A tyrosine at the start of a helix is the landmark of this site on the SAM domain of pTKL, an inactive protein tyrosine kinase from Plasmodium falciparum. The binder is an antibody Fv, with residues numbered sequentially along each chain. All structures and outcomes here are model predictions, untested by experiment.

The target: WSLREVIQWLMLCNVPVKWLISFYKNNITGDKLKYININTIRNELGIIAYGHAIKILQLIKNLQVM

The starting design: VH: QVQLQQPGTELVNPGASLKMSCKTSGYTFKWESMHWVKQTPGQGLEWIGAIVPFDSYTSYSQKFKGKATLTTDTSSSTAYMQLSSLTSEDSAVYYCAREDEDGFSYWGQGTSVTVSS VL: QIVLTQSPSSLAVSVGEKVTLSCKSSQSLILKANQKNALAWYQQKSGRSPKLLLHWASTRASGVPDRFTGSGSGTDFTLTISSVKAEDLAVYYCQQDYDLPYTFGGGTKLEIK

Co-folded model of the target and the binder:
């Protein structure tokens, strides 16, 4: 998936804009999604609250099943 | 105006289960995880676990797996913790707290649980 | 899991004195994403719930007086109260949100002479 397709999916999941910006700034394309874990979300995306990071990880996993 | 409301006191028998509430208001009950913390009188604070209301994703401290069960009711904006097989060691004050980017910015007043001997 | 060790366990000071409370972590709390420490300080007055004082080791929460300051990085952290007031009677806890399970220090009880 392109960066635009990843962002559009996350928008449909009602992801807050501040976190969409993190995906955009870090160029998180579909190829990168398979390597994302909790540490990546916190360290590279700056989504630091652990509950928020877990939620984002779940959304990413749901996207990968598609 | 964020508020977390908990019942003040619960007296329960050993071996019973107790389900306590944390009713929220003043924010949208979705992305912020709800956390539960145990305080034993004269001792420190212990993290029990967390729940994300959007999809009921839960995480538990290993010590509290099998003891505590976290649930939510999104229609009433209420989080619940159930404690099973109560003993005197479960006598404590239990807090709910909402996590945001700055930590636990909002706490309930705490539920004081006494397990009679 | 991450152990937080607070010292002293208790102390008594007079109004107007400077107080320094210690919190030491069993591992570094520095997050790579922002280079900030995942450490918070809470104040708990008798019969009340904890109140967030500081987050990111040194950033005051809204409404917290500037006499409360935090310092330190990595494993060693300090809460300083520059001029203690009678209302500062409480137990002070540090807490890490670096990794699950989240953990708290054992607390420092501050008494006013």
């Amino acid at each position: 998936w392109s960066l635009r397709e990843v962002i559009q999916w996350l928008m449909l999941c009602n992801v807050p804009v501040k976190w969409l910006i993190s995906f955009y700034k870090n160029n998180i394309t579909g190829d990168k999604l398979k390597y994302i874990n909790i540490n990546t979300i916190r360290n590279e995306l700056g989504i630091i609250a652990y509950g928020h990071a877990i939620k984002i990880l779940q959304l990413i996993k749901n996207l990968q099943v598609m | 105006q964020v508020q977390l409301q908990q019942p003040g006191t619960e007296l329960v028998n050993p071996g019973a289960s107790l389900k306590m509430s944390c009713k929220t208001s003043g924010y949208t009950f979705k992305w912020e995880s709800m956390h539960w913390v145990k305080q034993t009188p004269g001792q420190g604070l212990e993290w029990i676990g967390a729940i994300v209301p959007f999809d009921s994703y839960t995480s538990y401290s290993q010590k509290f797996k099998g003891k505590a069960t976290l649930t939510t009711d999104t229609s009433s904006s209420t989080a619940y913790m159930q404690l099973s097989s109560l003993t005197s060691e479960d006598s404590a004050v239990y807090y709910c707290a909402r996590e945001d980017e700055d930590g636990f910015s909002y706490w309930g007043q705490g539920t004081s649980v006494t397990v009679s001997s | 899991q991450i152990v937080l060790t607070q010292s002293p366990s208790s102390l008594a000071v007079s109004v107007g004195e400077k107080v320094t409370l210690s919190c030491k972590s069993s591992q570094s709390l520095i997050l790579k994403a922002n280079q900030k420490n995942a450490l918070a300080w809470y104040q708990q007055k008798s019969g009340r719930s904890p109140k967030l004082l500081l987050h990111w080791a040194s950033t005051r929460a809204s409404g917290v007086p500037d006499r409360f300051t935090g310092s330190g990085s990595g494993t060693d952290f300090t809460l300083t109260i520059s001029s203690v007031k009678a209302e500062d009677l409480a137990v002070y806890y540090c807490q890490q949100d670096y990794d699950l399970p989240y953990t708290f220090g054992g607390g420092t009880k501050l008494e006013i002479k």

That landmark is target Tyr50. At the outset, heavy-chain Glu99 hydrogen-bonds to its backbone and light-chain Leu100 lies against it. The heavy chain also reaches target Lys18, Trp19 and the helix running to Gln58, while the light chain meets Arg42, Asn43 and Ile48.

What does light-chain K32S/Y98E do to the starting design?

The modelled interface deteriorates, and the starting design stays. Light-chain Tyr98 had a backbone hydrogen bond to target Arg42, and light-chain Lys32 grazed Asn43. Glutamate might seem a natural partner for arginine, but the variant cannot be placed reliably on the target, so neither swap can be singled out.

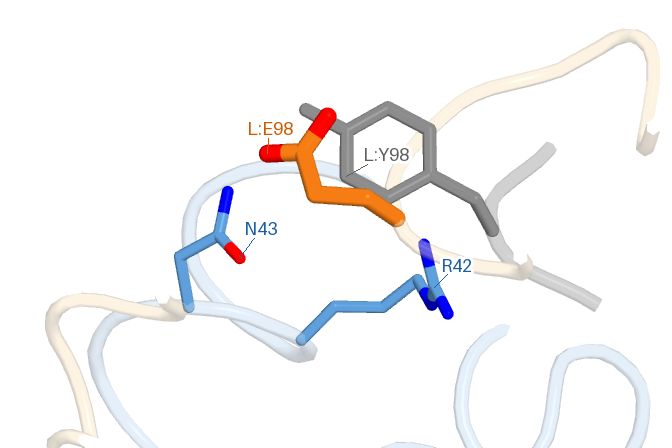
Light-chain Y98E near target Arg42 and Asn43, with the old side chain gray, the new one orange and target residues blue. Only one of the repeated predictions is pictured each time, with dashes for its possible hydrogen bonds; some don't hold up in repeat predictions, and the text doesn't count them.

How does heavy-chain P53L/E101D fare?

The modelled interaction gets stronger, making this the best design so far. Heavy-chain Asp101 keeps the glutamate's salt bridge to target Lys18 and adds a hydrogen bond to His52, so the shorter acid may be better placed to serve both. Heavy-chain Phe29 also gains contact with target His52, while heavy-chain Trp31 loses Leu59. Heavy-chain position 53 has no lasting contact either way, though an indirect effect on its loop is possible.

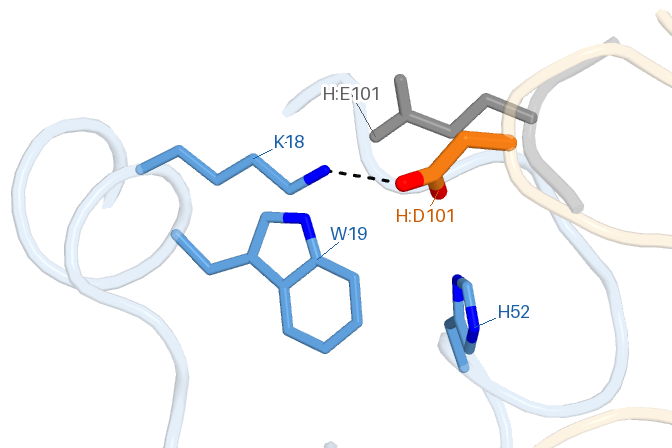
Heavy-chain E101D with target Lys18, Trp19 and His52.

What happens with heavy-chain H35Y plus light-chain A38Y?

The pair is predicted to diminish binding sharply and is dropped. Heavy-chain His35 only brushed target Tyr50, as light-chain Ala38 did Ile48. The variant has no dependable docking position, perhaps because one or both tyrosines are too large for these sites at the base of the loops.

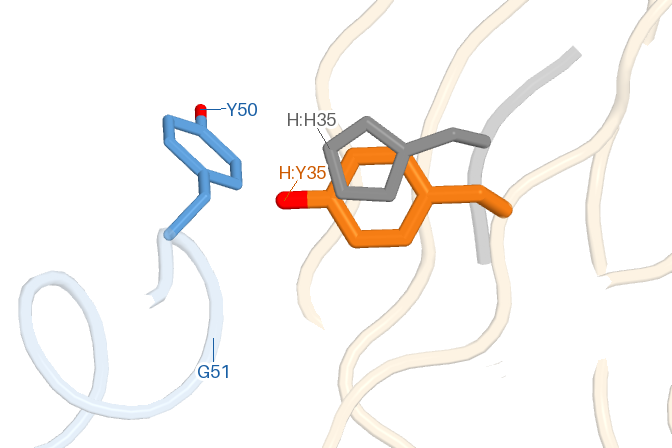
Heavy-chain H35Y beside target Tyr50 and Gly51.

What comes of heavy-chain E32D/V52A/F54Y?

The modelled interface improves, and all three swaps are carried forward. Heavy-chain Asp32 hydrogen-bonds to target His52, which the glutamate only skimmed. Heavy-chain Tyr54 stays against target Lys55 and adds hydrogen bonding to the backbone of Gly51 and Lys55, helped by a hydroxyl that phenylalanine lacks.

Heavy-chain Ala52 gives up most of the valine's contact with target Tyr50 and Ile54, possibly letting its neighbours settle closer. Heavy-chain His35 now rests against target Tyr50, and heavy-chain Phe29 reaches Pro16 and Trp19. The credit belongs to the set.

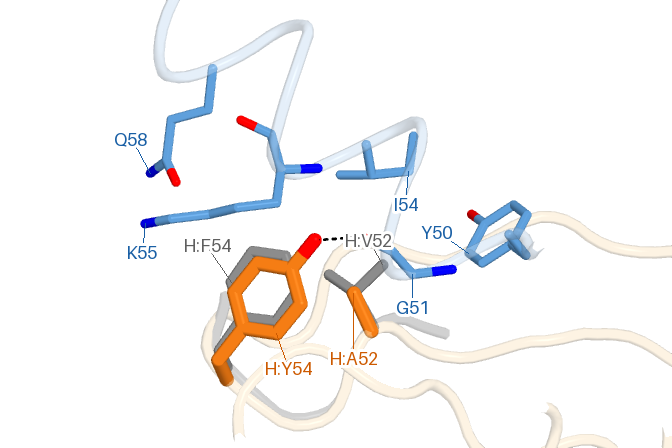
Heavy-chain F54Y and V52A among target Tyr50, Gly51, Ile54, Lys55 and Gln58.

What is the effect of heavy-chain W31S/S59I?

The modelled interaction gets much weaker, so neither swap is kept. Heavy-chain Trp31 covered target Val15, Trp19 and Lys55. Serine retains Lys55 and meets His52, but is too small to span the hydrophobic patch. Heavy-chain Ile59 still touches target Tyr50, without the hydrogen bonding that Ser59 supplied. Heavy-chain Phe29 loses its contacts as well.

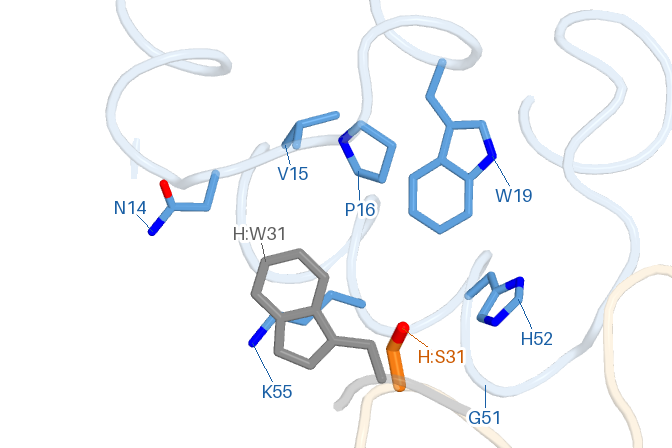
Heavy-chain W31S with target Val15, Trp19, His52 and Lys55 among the surrounding residues.

And heavy-chain D55N with light-chain D97Y?

This variant is predicted to boost binding and becomes the best design so far. The contacts do not explain why. Heavy-chain position 55 still only grazes target Ile54 and Gln58, and light-chain position 97 keeps its backbone bond to Arg42 and its contact with Ile48. Light-chain Tyr102 even loses a hydrogen bond to the target Ile48 backbone. An aromatic ring may simply suit that isoleucine better than a charged group does.

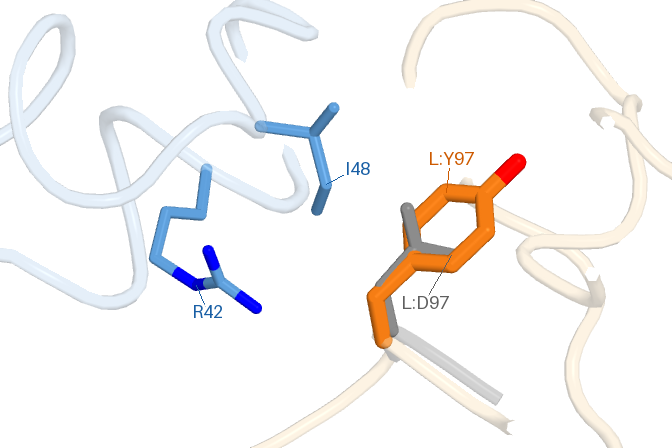
Light-chain D97Y next to target Arg42 and Ile48.

Where does heavy-chain D102L with light-chain I30V lead?

Predicted binding is essentially unchanged, and the swaps are not adopted. Neither position holds the target consistently, before or after. The neighbouring heavy-chain Asp101 loses its hydrogen bond to target His52, with no evident cost overall.

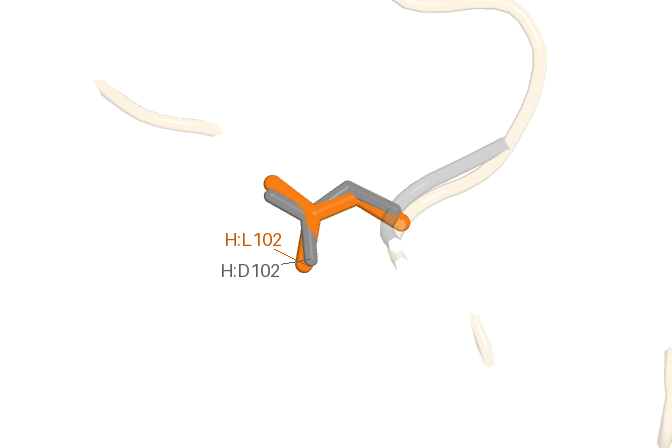
Heavy-chain D102L, with no target residue near enough to draw.

What about heavy-chain Y57H with light-chain I30V?

The modelled interface holds level, so the best design so far stands. Heavy-chain His57 lies against target Ile54, as the tyrosine did, and adds a hydrogen bond to Tyr50. The smaller ring may give up about as much as that bond gains. Light-chain position 30 remains out of steady contact.

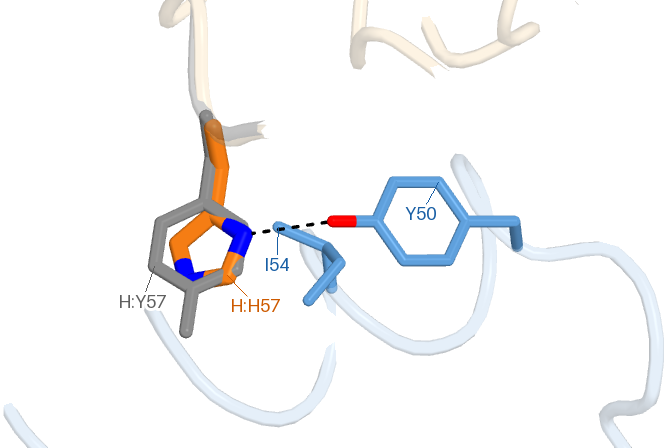
Heavy-chain Y57H by target Tyr50 and Ile54.

How does the design respond to heavy-chain S33K and light-chain L31I?

The modelled interface deteriorates badly, with no trustworthy placement, and the variant is set aside. Heavy-chain Ser33 sat against target Tyr50 and hydrogen-bonded to the Gly51 backbone, a close approach that may leave no room for lysine. Light-chain Leu31 touched target Asn43 and Ile48, where isoleucine's different branching could also matter.

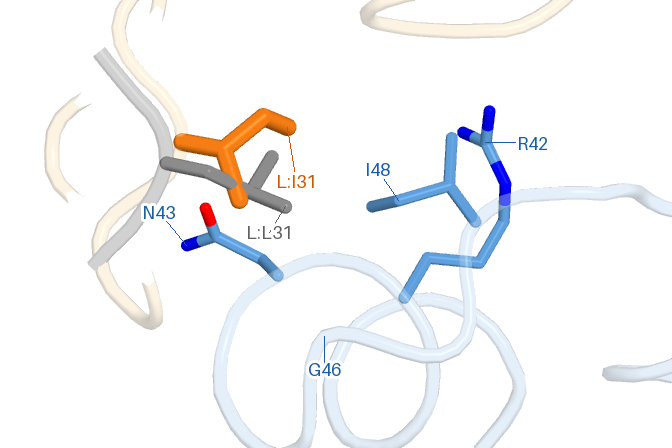
Light-chain L31I near target Arg42, Asn43, Gly46 and Ile48.

What follows from heavy-chain F29H/S59M?

The modelled interaction gets weaker, and both swaps are discarded. Heavy-chain Phe29 nestled against target Pro16, Trp19 and His52, while the more polar histidine keeps no stable hold. Heavy-chain Met59, like isoleucine earlier, touches target Tyr50 but lacks serine's hydrogen bonding. New hydrophobic contact between heavy-chain Ala52 and target Ile54 apparently does not compensate.

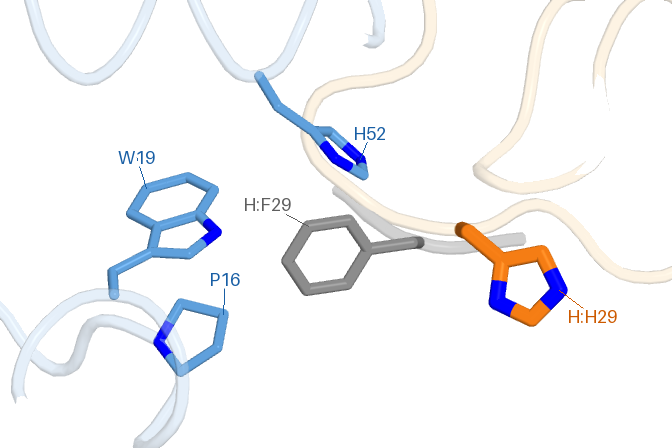
Heavy-chain F29H with target Pro16, Trp19 and His52.

What if heavy-chain D32L/S33T is combined with light-chain K32N?

The combination is predicted to diminish binding greatly and is not kept. No reliable complex emerges. Leucine's side chain cannot replace the hydrogen bond from heavy-chain Asp32 to target His52, and threonine adds a methyl group close to Tyr50 and Gly51. Light-chain Lys32 had a backbone bond to target Asn43 and lay against Glu44, where its positive charge may help. Any of these swaps could be responsible.

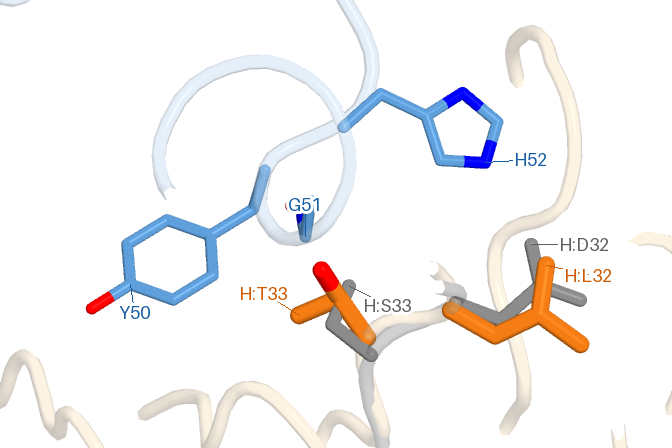
Heavy-chain S33T and D32L, laid onto the earlier design's pose, with target Tyr50, Gly51 and His52.

How does heavy-chain S33I/E99Q turn out?

The modelled interaction gets far weaker, leaving the best design so far in place. The variant's position on the target is uncertain. Isoleucine brings bulk and no hydroxyl to the site of heavy-chain Ser33. Heavy-chain Glu99 touched target Ala49 and bonded to the Tyr50 backbone. A negative charge generally suits the start of a helix, and glutamine removes it.

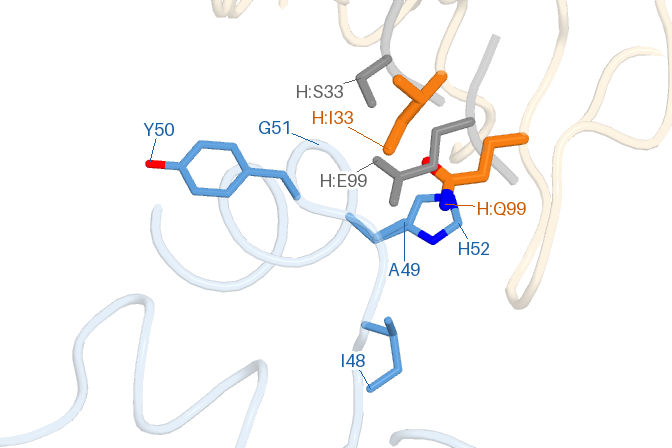
Heavy-chain S33I and E99Q along target Ile48 to His52.

What does heavy-chain Y54N with light-chain W56Y bring?

There is little change in predicted binding, and the variant is passed over. Heavy-chain Asn54 touches and hydrogen-bonds to target Lys55 but loses the tyrosine's hold on Gly51. Light-chain Tyr56 only brushes target Ile48, which tryptophan met more fully. Gains nearby, including heavy-chain Ala52 against target Ile54 and heavy-chain Asn55 against Gln58, may offset these losses.

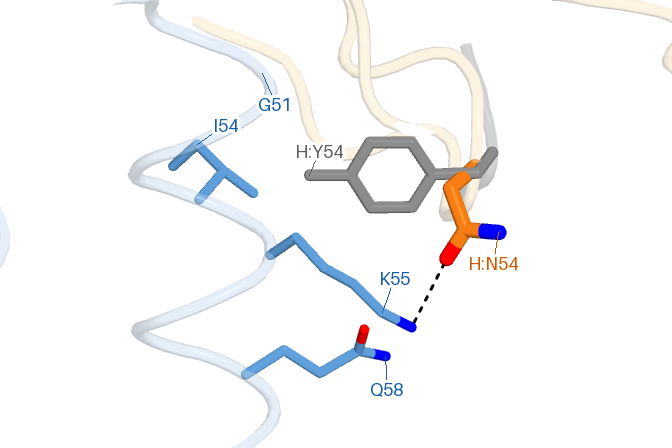
Heavy-chain Y54N near target Gly51, Ile54, Lys55 and Gln58.

And heavy-chain F29Y/S33E?

The modelled interface deteriorates markedly, so the pair is dropped. Heavy-chain Tyr29 does not maintain phenylalanine's contacts with target Pro16, Trp19 and His52. Heavy-chain Glu33 preserves serine's contacts with target Tyr50 and Gly51, yet heavy-chain Trp31, Asp32 and Asp101 all lose their hydrogen bonds to target His52. Added bulk at either swapped position may disturb the fit around that histidine.

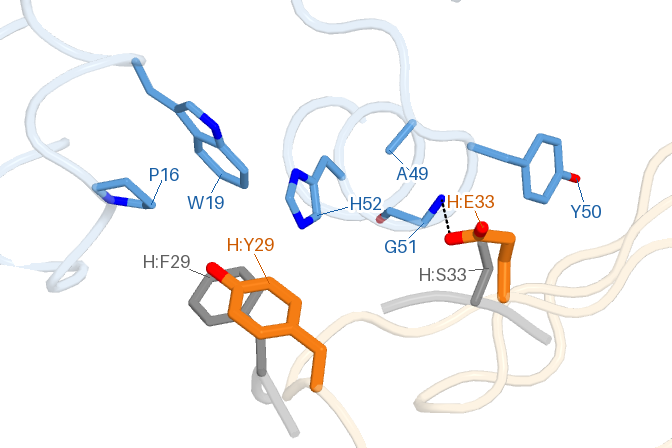
Heavy-chain S33E and F29Y with target Pro16, Trp19, Tyr50, Gly51 and His52.

What is the result of heavy-chain W31S/D100N?

It is predicted to diminish binding and is not carried forward. Heavy-chain Ser31 keeps the backbone bond to target His52 but leaves Val15, Trp19 and Lys55 uncovered. Heavy-chain Phe29 loses target Trp19 and His52, and heavy-chain Asp32 loses its hydrogen bond. Heavy-chain position 100 has only glancing contact either way, so the missing tryptophan is the likelier cause.

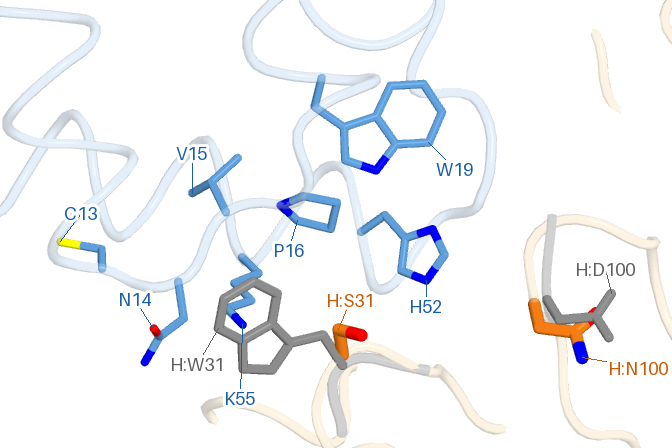
Heavy-chain W31S and D100N, with target residues including Val15, Trp19, His52 and Lys55.

How about heavy-chain Y57H/D100T with light-chain Y98F?

The modelled interaction stays about as strong, and nothing is adopted. Heavy-chain His57 again adds a hydrogen bond to target Tyr50, while heavy-chain Thr100 skims Ala49 and His52 as aspartate did. Light-chain Phe98 keeps the backbone bond to target Arg42 and gains contact with Asn43, suggesting that the tyrosine's hydroxyl is dispensable. Light-chain Lys32 slips off target Glu44.

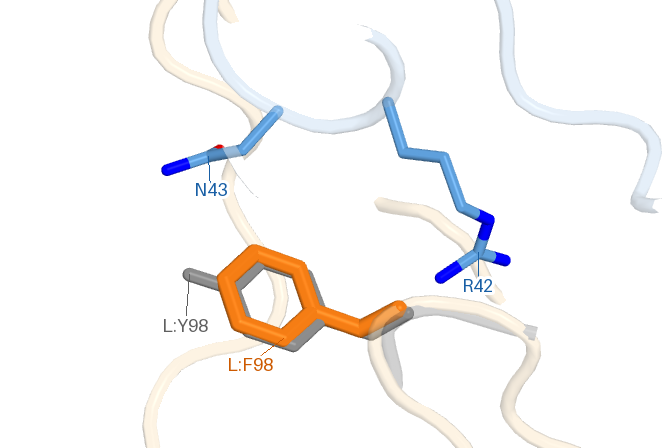
Light-chain Y98F beside target Arg42 and Asn43.

What does heavy-chain Y57H/D100T do alongside light-chain I30V?

The modelled interface comes out much the same, and the best design so far remains. Heavy-chain His57 keeps target Ile54 and bonds to Tyr50, heavy-chain Thr100 stays marginal, and light-chain Val30 makes no lasting contact. Light-chain Lys32 again loses target Glu44. These swaps appear tolerated, with no net benefit.

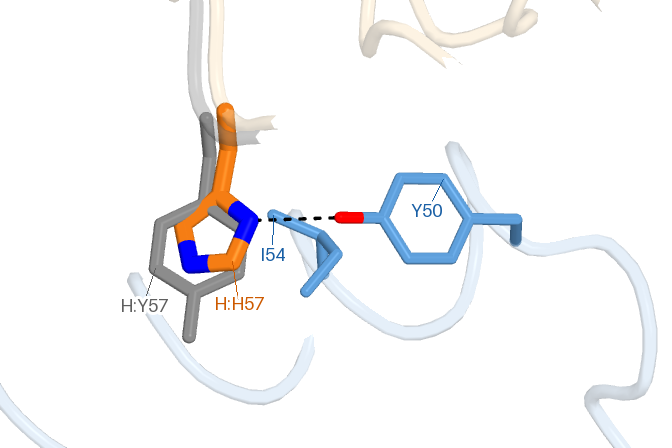
Heavy-chain Y57H with target Tyr50 and Ile54.

What happens under heavy-chain S33N and light-chain Y97I?

The modelled interaction gets much weaker, and the variant, which finds no convincing placement, is dropped. Asparagine can hydrogen-bond but needs more room than heavy-chain Ser33 beside target Tyr50 and Gly51. Isoleucine removes the light-chain Tyr97 ring that lay by target Ile48. Every replacement of heavy-chain Ser33 accompanies a large decline, which suggests a tight site, although none is tested alone.

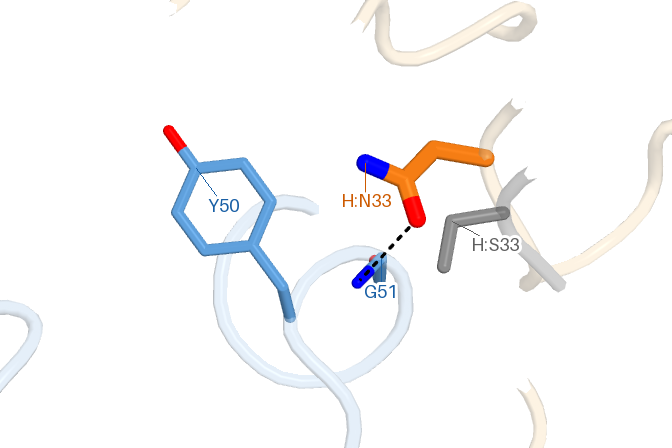
Heavy-chain S33N against target Tyr50 and Gly51.

The best design overall carries heavy-chain E32D/V52A/P53L/F54Y/D55N/E101D and light-chain D97Y. Its modelled interface is far better than the starting one, though predicted with only moderate confidence.

Its sequence: VH: QVQLQQPGTELVNPGASLKMSCKTSGYTFKWDSMHWVKQTPGQGLEWIGAIALYNSYTSYSQKFKGKATLTTDTSSSTAYMQLSSLTSEDSAVYYCAREDDDGFSYWGQGTSVTVSS VL: QIVLTQSPSSLAVSVGEKVTLSCKSSQSLILKANQKNALAWYQQKSGRSPKLLLHWASTRASGVPDRFTGSGSGTDFTLTISSVKAEDLAVYYCQQYYDLPYTFGGGTKLEIK

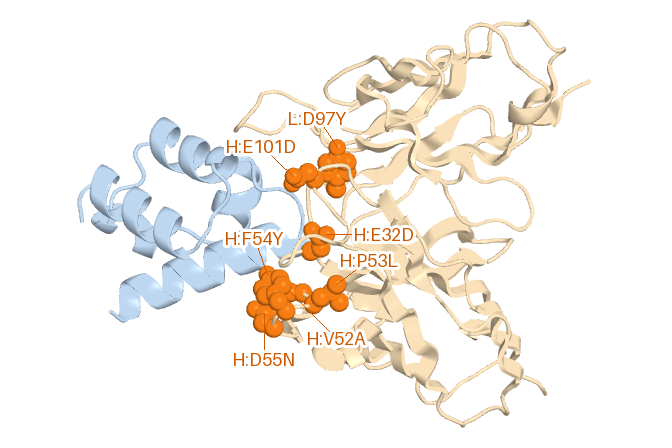
The whole final complex, with the target pale blue, the binder pale orange and side chains that differ from the start as orange spheres.

So what does this target want from a binder?

Around target Tyr50 and Gly51, the predictions favor small hydrogen-bonding serines at heavy-chain 33 and 59, with heavy-chain His35 alongside and heavy-chain Glu99 facing the backbone. Target His52 and Lys18 suit short acids, as in heavy-chain Asp32 and Asp101. The patch of target Val15, Pro16 and Trp19 favors the large hydrophobic rings of heavy-chain Phe29 and Trp31. Beside target Lys55, a hydrogen-bonding side chain such as heavy-chain Tyr54 does well.

On the light chain, the predictions favor hydrophobic cover for target Ile48 from Leu31, Trp56 and Tyr97, together with backbone bonds to target Arg42 and Asn43. Light-chain 98 accepts tyrosine or phenylalanine. Heavy-chain 57, 100 and 102 and light-chain 30 allow some variation.

The predictions argue against enlarging heavy-chain 33, shrinking heavy-chain 31, or putting a more polar ring at heavy-chain 29 or a hydrophobic side chain at heavy-chain 59. They also suggest caution in replacing light-chain Lys32 or adding bulk at heavy-chain 35 and light-chain 38. Because the swaps always come in groups, each of these preferences is an inference.